# An antibody Fv against a KTSC domain-containing protein

A lysine on a short loop marks this site on a KTSC domain-containing protein from a Saprospiraceae bacterium. Beside the loop lie strand residues and a helical face that mixes hydrophobic and charged side chains. All structures and outcomes here are computed, with each substitution judged from a predicted interface rather than by experiment.

Target: MRHIGNIPHKNLVINVFKNDNKYILKVEIGPFEQVYKFLESDKIKGFQDIENLVNLEFTDSAFAIFDKMNAEYKKLII

Starting Fv: VH: EVQLQQSGAELVKPGASVKLSCKASGYTFTDLYIYWVKQRPGQGPEWIGEIRAGNGKTKFNEKFKSKATLTVDKSSSTAYIQLSSLTSEDSAVYYCSSPVVSQGTHELNVYWGQGTTLTVSS VL: DVVMTQTPKFLLVSAGDRVTITCKASQSYSILMAWYQQKPGQSPKLLIYYLDNRQTGVPDRFTGSGYGTDFTFTISAVQAEDLAVYFCQQSSDYQWTFGGGTKLEIK

Computed backbone of the complex, before any changes:
Amino acid sequence: MRHIGNIPHKNLVINVFKNDNKYILKVEIGPFEQVYKFLESDKIKGFQDIENLVNLEFTDSAFAIFDKMNAEYKKLII
Amino acid sequence: EVQLQQSGAELVKPGASVKLSCKASGYTFTDLYIYWVKQRPGQGPEWIGEIRAGNGKTKFNEKFKSKATLTVDKSSSTAYIQLSSLTSEDSAVYYCSSPVVSQGTHELNVYWGQGTTLTVSS
Amino acid sequence: DVVMTQTPKFLLVSAGDRVTITCKASQSYSILMAWYQQKPGQSPKLLIYYLDNRQTGVPDRFTGSGYGTDFTFTISAVQAEDLAVYFCQQSSDYQWTFGGGTKLEIK
Repeated sequence: MRHIGNIPHKNLVINVFKNDNKYILKVEIGPFEQVYKFLESDKIKGFQDIENLVNLEFTDSAFAIFDKMNAEYKKLII
Repeated sequence: EVQLQQSGAELVKPGASVKLSCKASGYTFTDLYIYWVKQRPGQGPEWIGEIRAGNGKTKFNEKFKSKATLTVDKSSSTAYIQLSSLTSEDSAVYYCSSPVVSQGTHELNVYWGQGTTLTVSS
Repeated sequence: DVVMTQTPKFLLVSAGDRVTITCKASQSYSILMAWYQQKPGQSPKLLIYYLDNRQTGVPDRFTGSGYGTDFTFTISAVQAEDLAVYFCQQSSDYQWTFGGGTKLEIK
């Protein structure tokens, strides 16, 4: 698995990897991560194509998911 | 460790414009977001807006959209805020700030400049 | 737009007292909540981020909590060096929003 780039963000750690014919988008905050895998295709051919997917709608949805993960995490550590 | 060094205090007349600076060091400048915050005495901070140093894209608090202009100079690792049509209501301390998430620990650090006092006086 | 309502505006307490400060947000992702301390003549200092994570070097007497739109910051036993103004803050992809602040004074 090869690191192809970092997408700077004010609250998230966002990195893109390539493994065989897949692009892997990792989004992290605190102890949590979300991983999205994309097969290489006409639409997904490089880092820039993945970076274009990481827009405000995507990051807003990622925060909503992380907020739910955090709620479950607290149940586990109490 | 990010360090943010702001320009010195300014005393200006109403109706003028002023340009305040924020020099960043200790990090890759083009990876930073630079935030600007206004704080009047005895009041909470107000977010003015942000600029992504790498591409110059900005977002603004609607209150400040016609008041403030944000720019960067990549060659000097410096961000600027220009405030126009100054009134006494613009007298405040202005901070630059930058949130940085550690790649290794995922710890959030928010770095602050020391502040620049702007006084608008007739 | 997010509106942050912080209460109380002022607290006068004795050393060792428990302090509680609340913020209500008009809308929120709780994981984007933070709390700041600002000592006289200084820039703000981040104490709590991601709702309840203490910044490195912040004593464990400082805690954050909350869900939905109601958030709480607590100092379990106030010390003299805690004299400051405290702010809640929410970051979103649209803007940063701060509470109005709570001035904490120690008898």

Binder residues carry H: or L: for the heavy or light chain, and unprefixed residues are the target's. Numbering is sequential along each chain, not an antibody scheme. Each candidate is compared with its parent, the best design so far.

At the start, the heavy chain surrounds that lysine, K10, with H:Y33, H:Y35, H:P99 and a salt bridge from H:E50. The light chain covers neighboring N11 and the helical face around F63.

## 1. H:Y33R

Variant H:Y33R has lower predicted affinity than the parent and is dropped. The CDR-H1 tyrosine rests against H9 and K10, whereas the arginine variant cannot be placed reliably on the target. Trading an aromatic ring for a positive charge beside a lysine is a plausible cause.

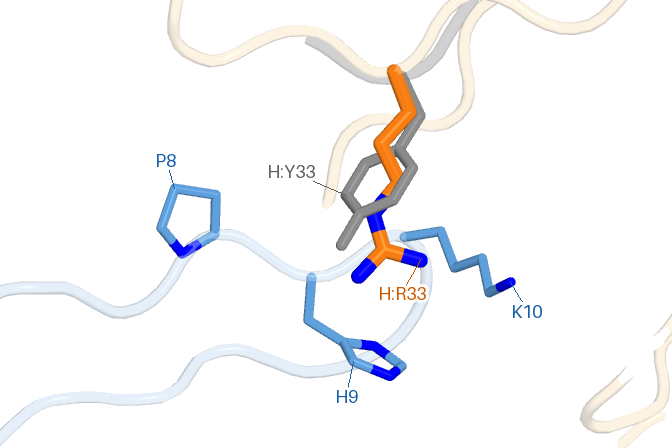
H:Y33R laid onto the parent's pose near P8, H9 and K10, with the old side chain gray, the new one orange and target residues blue. Only one of the repeated predictions is pictured each time, with dashes for its possible hydrogen bonds; the description keeps to bonds found in a majority of the models.

## 2. H:D31Y

H:D31Y has essentially no predicted effect on binding, so the parent stays. Aspartate and tyrosine both lean on P8 from CDR-H1. The ring finds no further partner, suggesting that this contact depends little on size or charge.

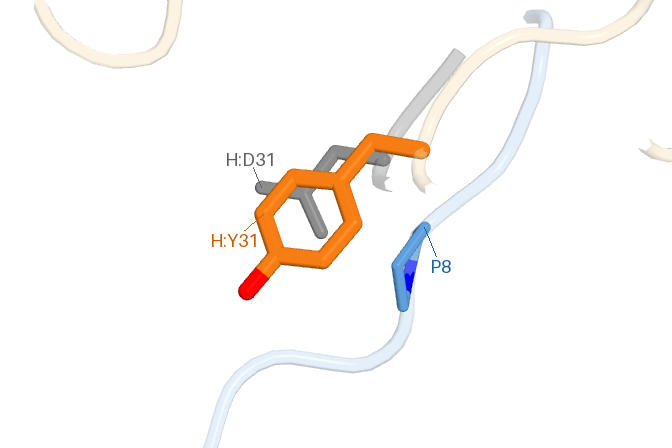
H:D31Y beside target P8.

## 3. H:Y33F/L:L32Y/L:D52E

Carrying H:Y33F/L:L32Y/L:D52E, the modelled complex appears about as stable as the parent, and none is kept. Phenylalanine preserves the contacts with H9 and K10, and glutamate preserves the CDR-L2 salt bridge to K74. In CDR-L1, L:Y32 gives up leucine's contact with N11 but stays against F63 and hydrogen-bonds to its backbone, while L:Y29 loses touch with F63. The heavy-chain hydroxyl looks dispensable, although gains and losses could be cancelling.

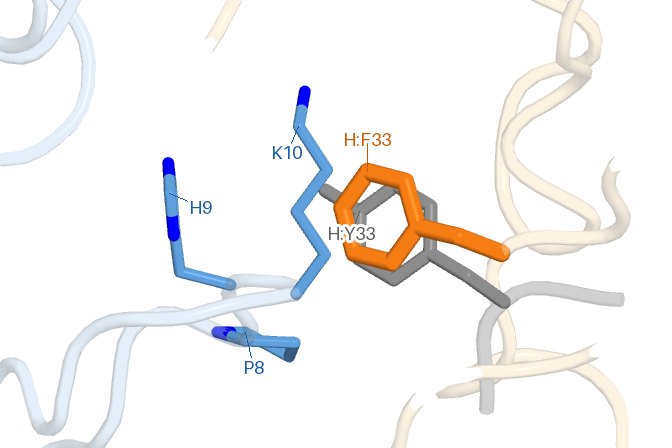
H:Y33F with target P8, H9 and K10.

## 4. L:L32V

For the L:L32V variant, predicted affinity holds steady, and the parent is retained. Valine still meets F63 but no longer reaches N11. As with tyrosine here, the F63 contact survives, so the leucine's reach to N11 probably adds little.

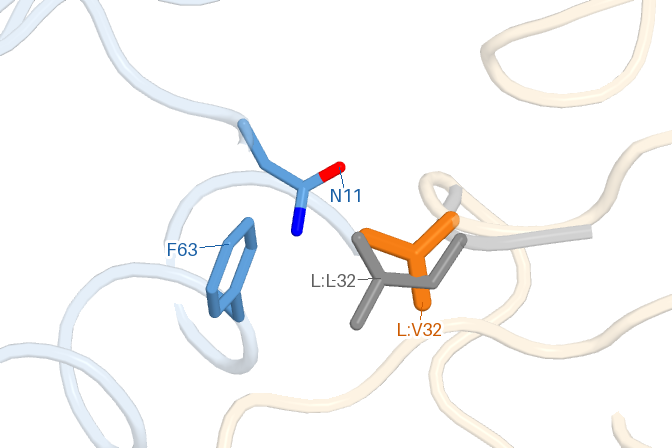
L:L32V with target N11 and F63.

## 5. H:H106S/L:D52S/L:N53S

If H:H106S/L:D52S/L:N53S were made, binding would be expected to stay about the same, so the set is left behind. In CDR-H3, histidine lies against V13 and E28 and hydrogen-bonds to the G30 backbone. Serine lies against E28, I29 and G30, making that bond through its own backbone. L:S52 replaces the K74 salt bridge with a hydrogen bond, and neither residue at L:53 engages the target steadily.

Elsewhere, H:D31, H:Y35 and H:K59 lose packing contacts, and L:D93 comes near the like-charged D60. In this combination, a neutral partner for K74 seems sufficient.

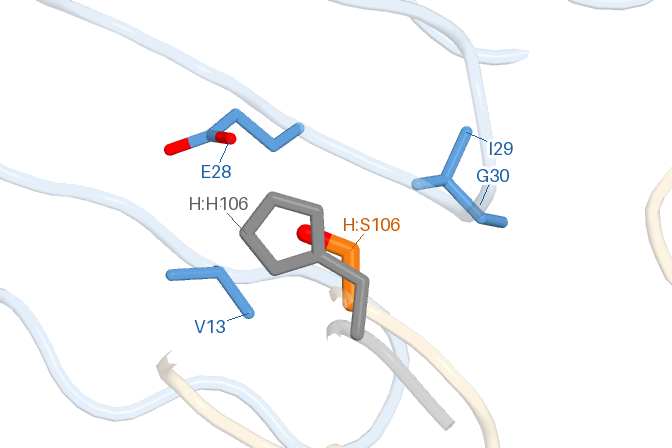
H:H106S with target V13, E28, I29 and G30.

## 6. H:P99E/L:Y29W/L:S30I

Variant H:P99E/L:Y29W/L:S30I shows decreased predicted affinity and is discarded. In the parent, the CDR-H3 proline touches K10, L:Y29 lies along D60, F63 and A64 with a hydrogen bond to D60, and L:S30 hydrogen-bonds to D67. The variant has no dependable pose. Bulkier CDR-L1 residues might crowd the helix, or losing proline might alter CDR-H3, but the effects cannot be separated.

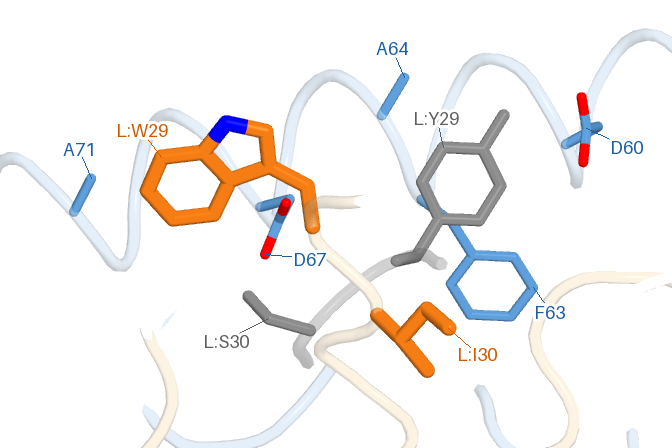
L:Y29W/L:S30I laid onto the parent's pose near D60, F63, A64, D67 and A71.

## 7. L:L51R

L:L51R is predicted to be unfavorable and is not kept. The CDR-L2 leucine only grazes N70, and the arginine variant's placement is uncertain, so contacts do not explain the loss. Repulsion from nearby K74 is one possibility.

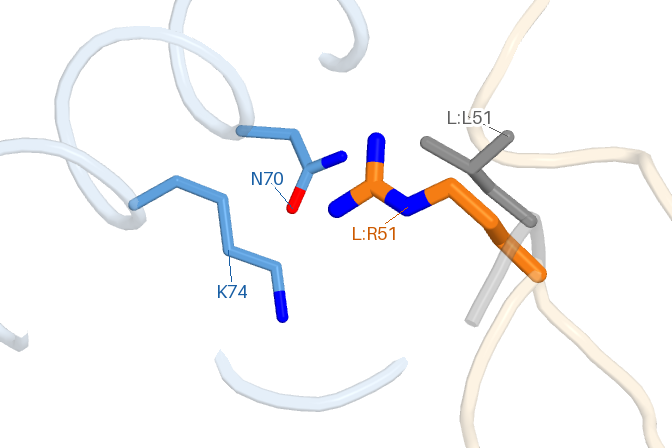
L:L51R near target N70 and K74.

## 8. L:L32R/L:L51I/L:S91R

Carrying L:L32R/L:L51I/L:S91R, the complex appears less stable in the model, and the parent stands. L:L32 normally touches N11 and F63, L:S91 in CDR-L3 hydrogen-bonds to N11, and L:L51 is peripheral. No trustworthy arrangement emerges for the variant. Long cationic side chains may fit poorly around N11, next to K10, though no single substitution can be blamed.

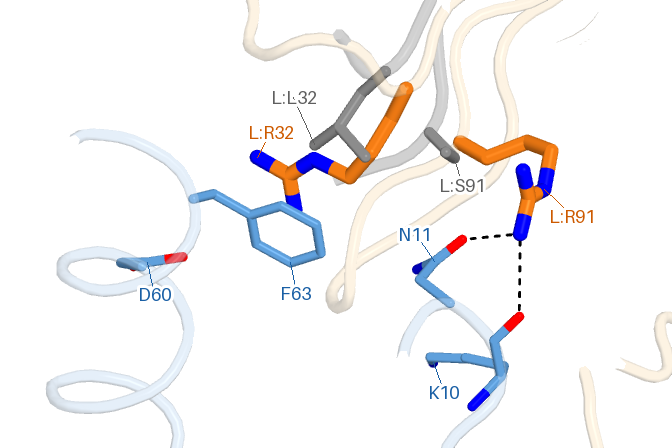
L:L32R/L:S91R with target K10, N11, D60 and F63.

## 9. L:Y29I

For the L:Y29I variant, predicted affinity declines, so tyrosine stays. Its ring spreads over D60, F63 and A64 while it hydrogen-bonds to D60. Isoleucine offers neither a flat face nor a hydroxyl, and the model cannot settle on a binding mode. Tyrosine's particular shape and polarity probably suit this spot, consistent with the loss in the tryptophan-containing candidate.

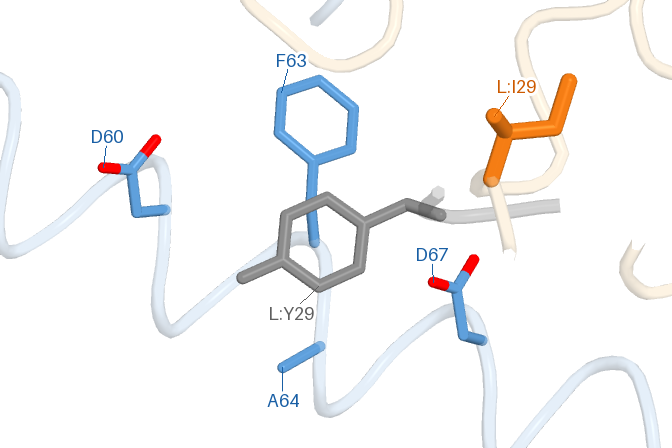
L:Y29I with target D60, F63, A64 and D67.

## 10. L:Y94R

If L:Y94R were made, binding would be predicted to improve, and this candidate becomes the parent. The CDR-L3 tyrosine hardly reaches D60. Arginine forms a salt bridge with it and rests against L56, while neighboring L:D93 gains packing against K10. The likely advantage is a side chain that offers both a hydrocarbon stem for leucine and a positive tip for aspartate.

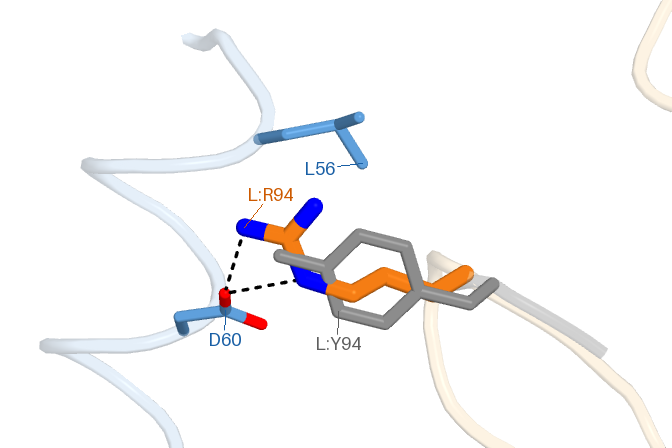
L:Y94R with target L56 and D60.

## 11. H:Y33W

Variant H:Y33W has increased predicted affinity and is carried forward alongside L:R94. Tyrosine covers H9 and K10, and the larger indole extends to P8. Packing by H:D31, H:K59 and H:P99 is lost, while L:Y29 gains contact with D60, and L:Y50 and L:S91 add interactions with N11. Taken with phenylalanine and arginine here, the result suggests that this loop favors a broad aromatic surface.

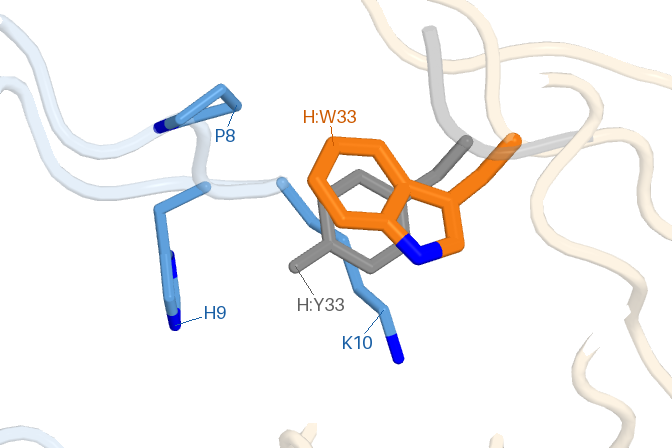
H:Y33W with target P8, H9 and K10.

## 12. H:R52Y/L:S30A/L:Y50H

H:R52Y/L:S30A/L:Y50H is favorable for predicted binding, and all three enter the parent. In CDR-H2, tyrosine just brushes P8, as arginine did. L:A30 loses serine's side-chain hydrogen bond to D67 but keeps the backbone one. In CDR-L2, L:H50 hydrogen-bonds to N11 itself, where tyrosine bonded to its backbone, and remains against I29.

H:P99 regains K10, H:H106 adds packing with G30 and L:I31 with F66, while L:Y29 and L:D93 shed contacts with D60 and L56, respectively. A better fit around N11 or less positive charge near the loop could contribute, but the gain belongs to the set.

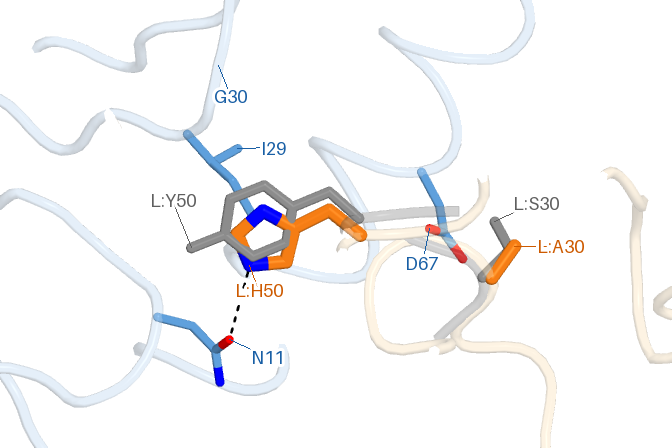
L:Y50H/L:S30A with target N11, I29, G30 and D67.

## 13. L:R94T

Carrying L:R94T, the predicted complex appears less stable than the parent, which keeps its arginine. Threonine loses the D60 salt bridge and scarcely meets L56. Contacts gained by L:Y29 and L:D93 apparently cannot make up for a short, neutral side chain here.

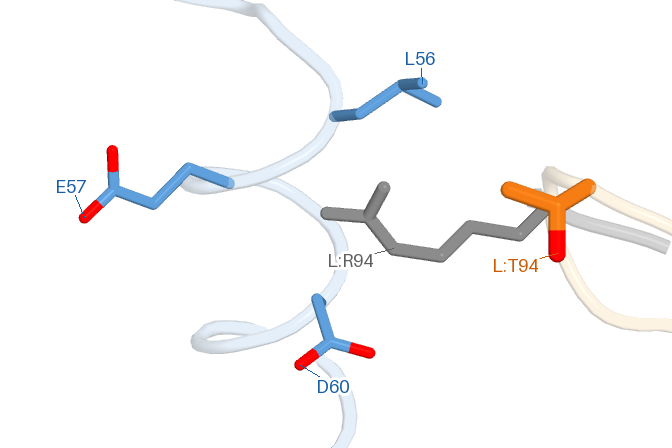
L:R94T with target L56, E57 and D60.

## 14. H:L108K/L:I31V/L:D93L

For the H:L108K/L:I31V/L:D93L variant, predicted affinity declines sharply, and the set is rejected. The CDR-H3 leucine only skims K10 and N11, while lysine hydrogen-bonds to N11 and brings a positive charge near K10. In CDR-L1, valine keeps I29, F66 and the backbone bond to D67, but loses isoleucine's packing with F32 and D67. In CDR-L3, leucine replaces aspartate's hydrogen bonds to H9 and T59 with packing against H9, L56, T59 and F63.

H:P99, H:V101 and H:H106 also lose contacts, though L:Y29 and L:S91 make gains. Lost polar pairing, poorer hydrophobic filling and charge repulsion are all plausible, and none is isolated.

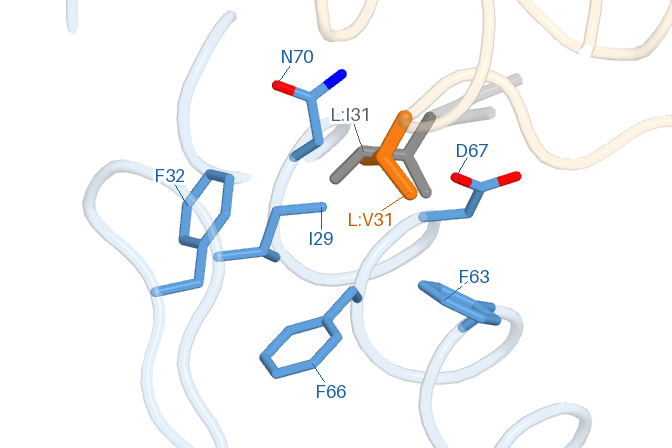
L:I31V with target I29, F32, F63, F66, D67 and N70.

## 15. L:D52R

If L:D52R were made, binding would be expected to suffer, so aspartate remains. Arginine exchanges the K74 salt bridge for a hydrogen bond to N70. L:I31 also loses F32 and F66, and H:H106 loses its packing with G30. Since glutamate and serine were tolerated in combinations, the likelier problem is a bulky positive group near K74, more than the missing salt bridge.

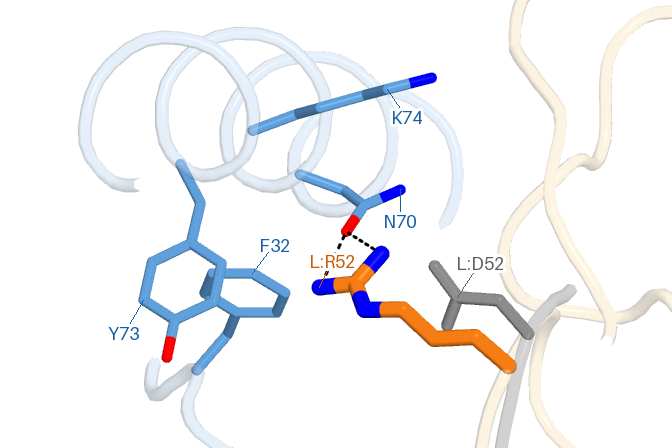
L:D52R with target F32, N70, Y73 and K74.

## 16. L:R94E

Variant L:R94E has decreased predicted affinity and is set aside. Glutamate cannot pair with the acidic D60 and makes only glancing contact with L56. New contacts from L:Y67 to A71 and from the L:D93 backbone to K10 do not compensate. Tyrosine, threonine and glutamate all fall short of arginine, which supports the value of reach combined with positive charge.

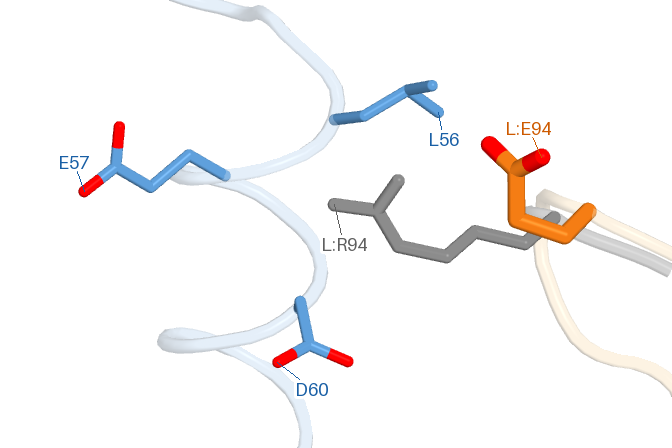
L:R94E with target L56, E57 and D60.

## The resulting design

The best design is candidate 12, carrying H:Y33W/H:R52Y/L:S30A/L:Y50H/L:Y94R. Its predicted binding is far better than that of the starting Fv, although the modelled interface is only moderately certain.

Final Fv: VH: EVQLQQSGAELVKPGASVKLSCKASGYTFTDLWIYWVKQRPGQGPEWIGEIYAGNGKTKFNEKFKSKATLTVDKSSSTAYIQLSSLTSEDSAVYYCSSPVVSQGTHELNVYWGQGTTLTVSS VL: DVVMTQTPKFLLVSAGDRVTITCKASQSYAILMAWYQQKPGQSPKLLIYHLDNRQTGVPDRFTGSGYGTDFTFTISAVQAEDLAVYFCQQSSDRQWTFGGGTKLEIK

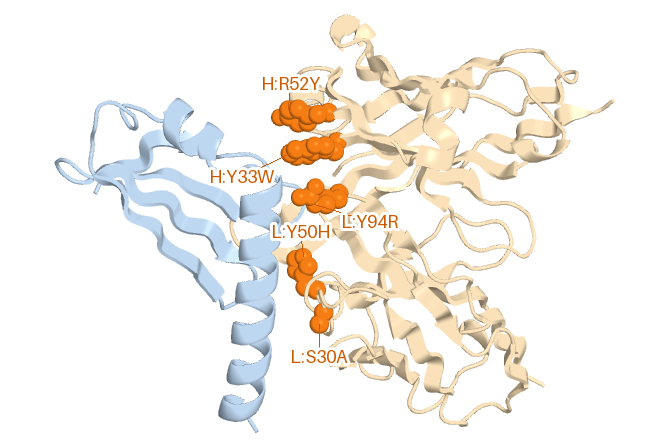
The whole final complex, with the target pale blue, the binder pale orange and side chains that differ from the start as orange spheres.

## What this target wants

At the P8–K10 loop, the predictions favor a broad aromatic at H:33, with tryptophan the best of those tried. H:E50 pairs with K10 and H:Y35 lies against it, though neither was varied. N11 takes hydrogen bonds from L:H50 and the backbone of L:S91.

Along the helical face, they favor arginine at L:94 to span L56 and D60, and tyrosine at L:29 beside F63. Keeping L:I31 against I29, F32 and F66, and L:D93 bonded to H9 and T59, is prudent, though they were only changed together. The final design reaches D67 by hydrogen bonds from the CDR-L1 backbone, and K74 appears to accept an acidic or small polar partner at L:52. H:31 tolerates tyrosine, and L:32 tolerates valine.

The predictions disfavor arginine at H:33 near K10 and at L:51 or L:52 near K74, isoleucine at L:29, and threonine or glutamate at L:94. Positive charge is favored where it meets an acid, and aromatic surface where the target offers something to lie against.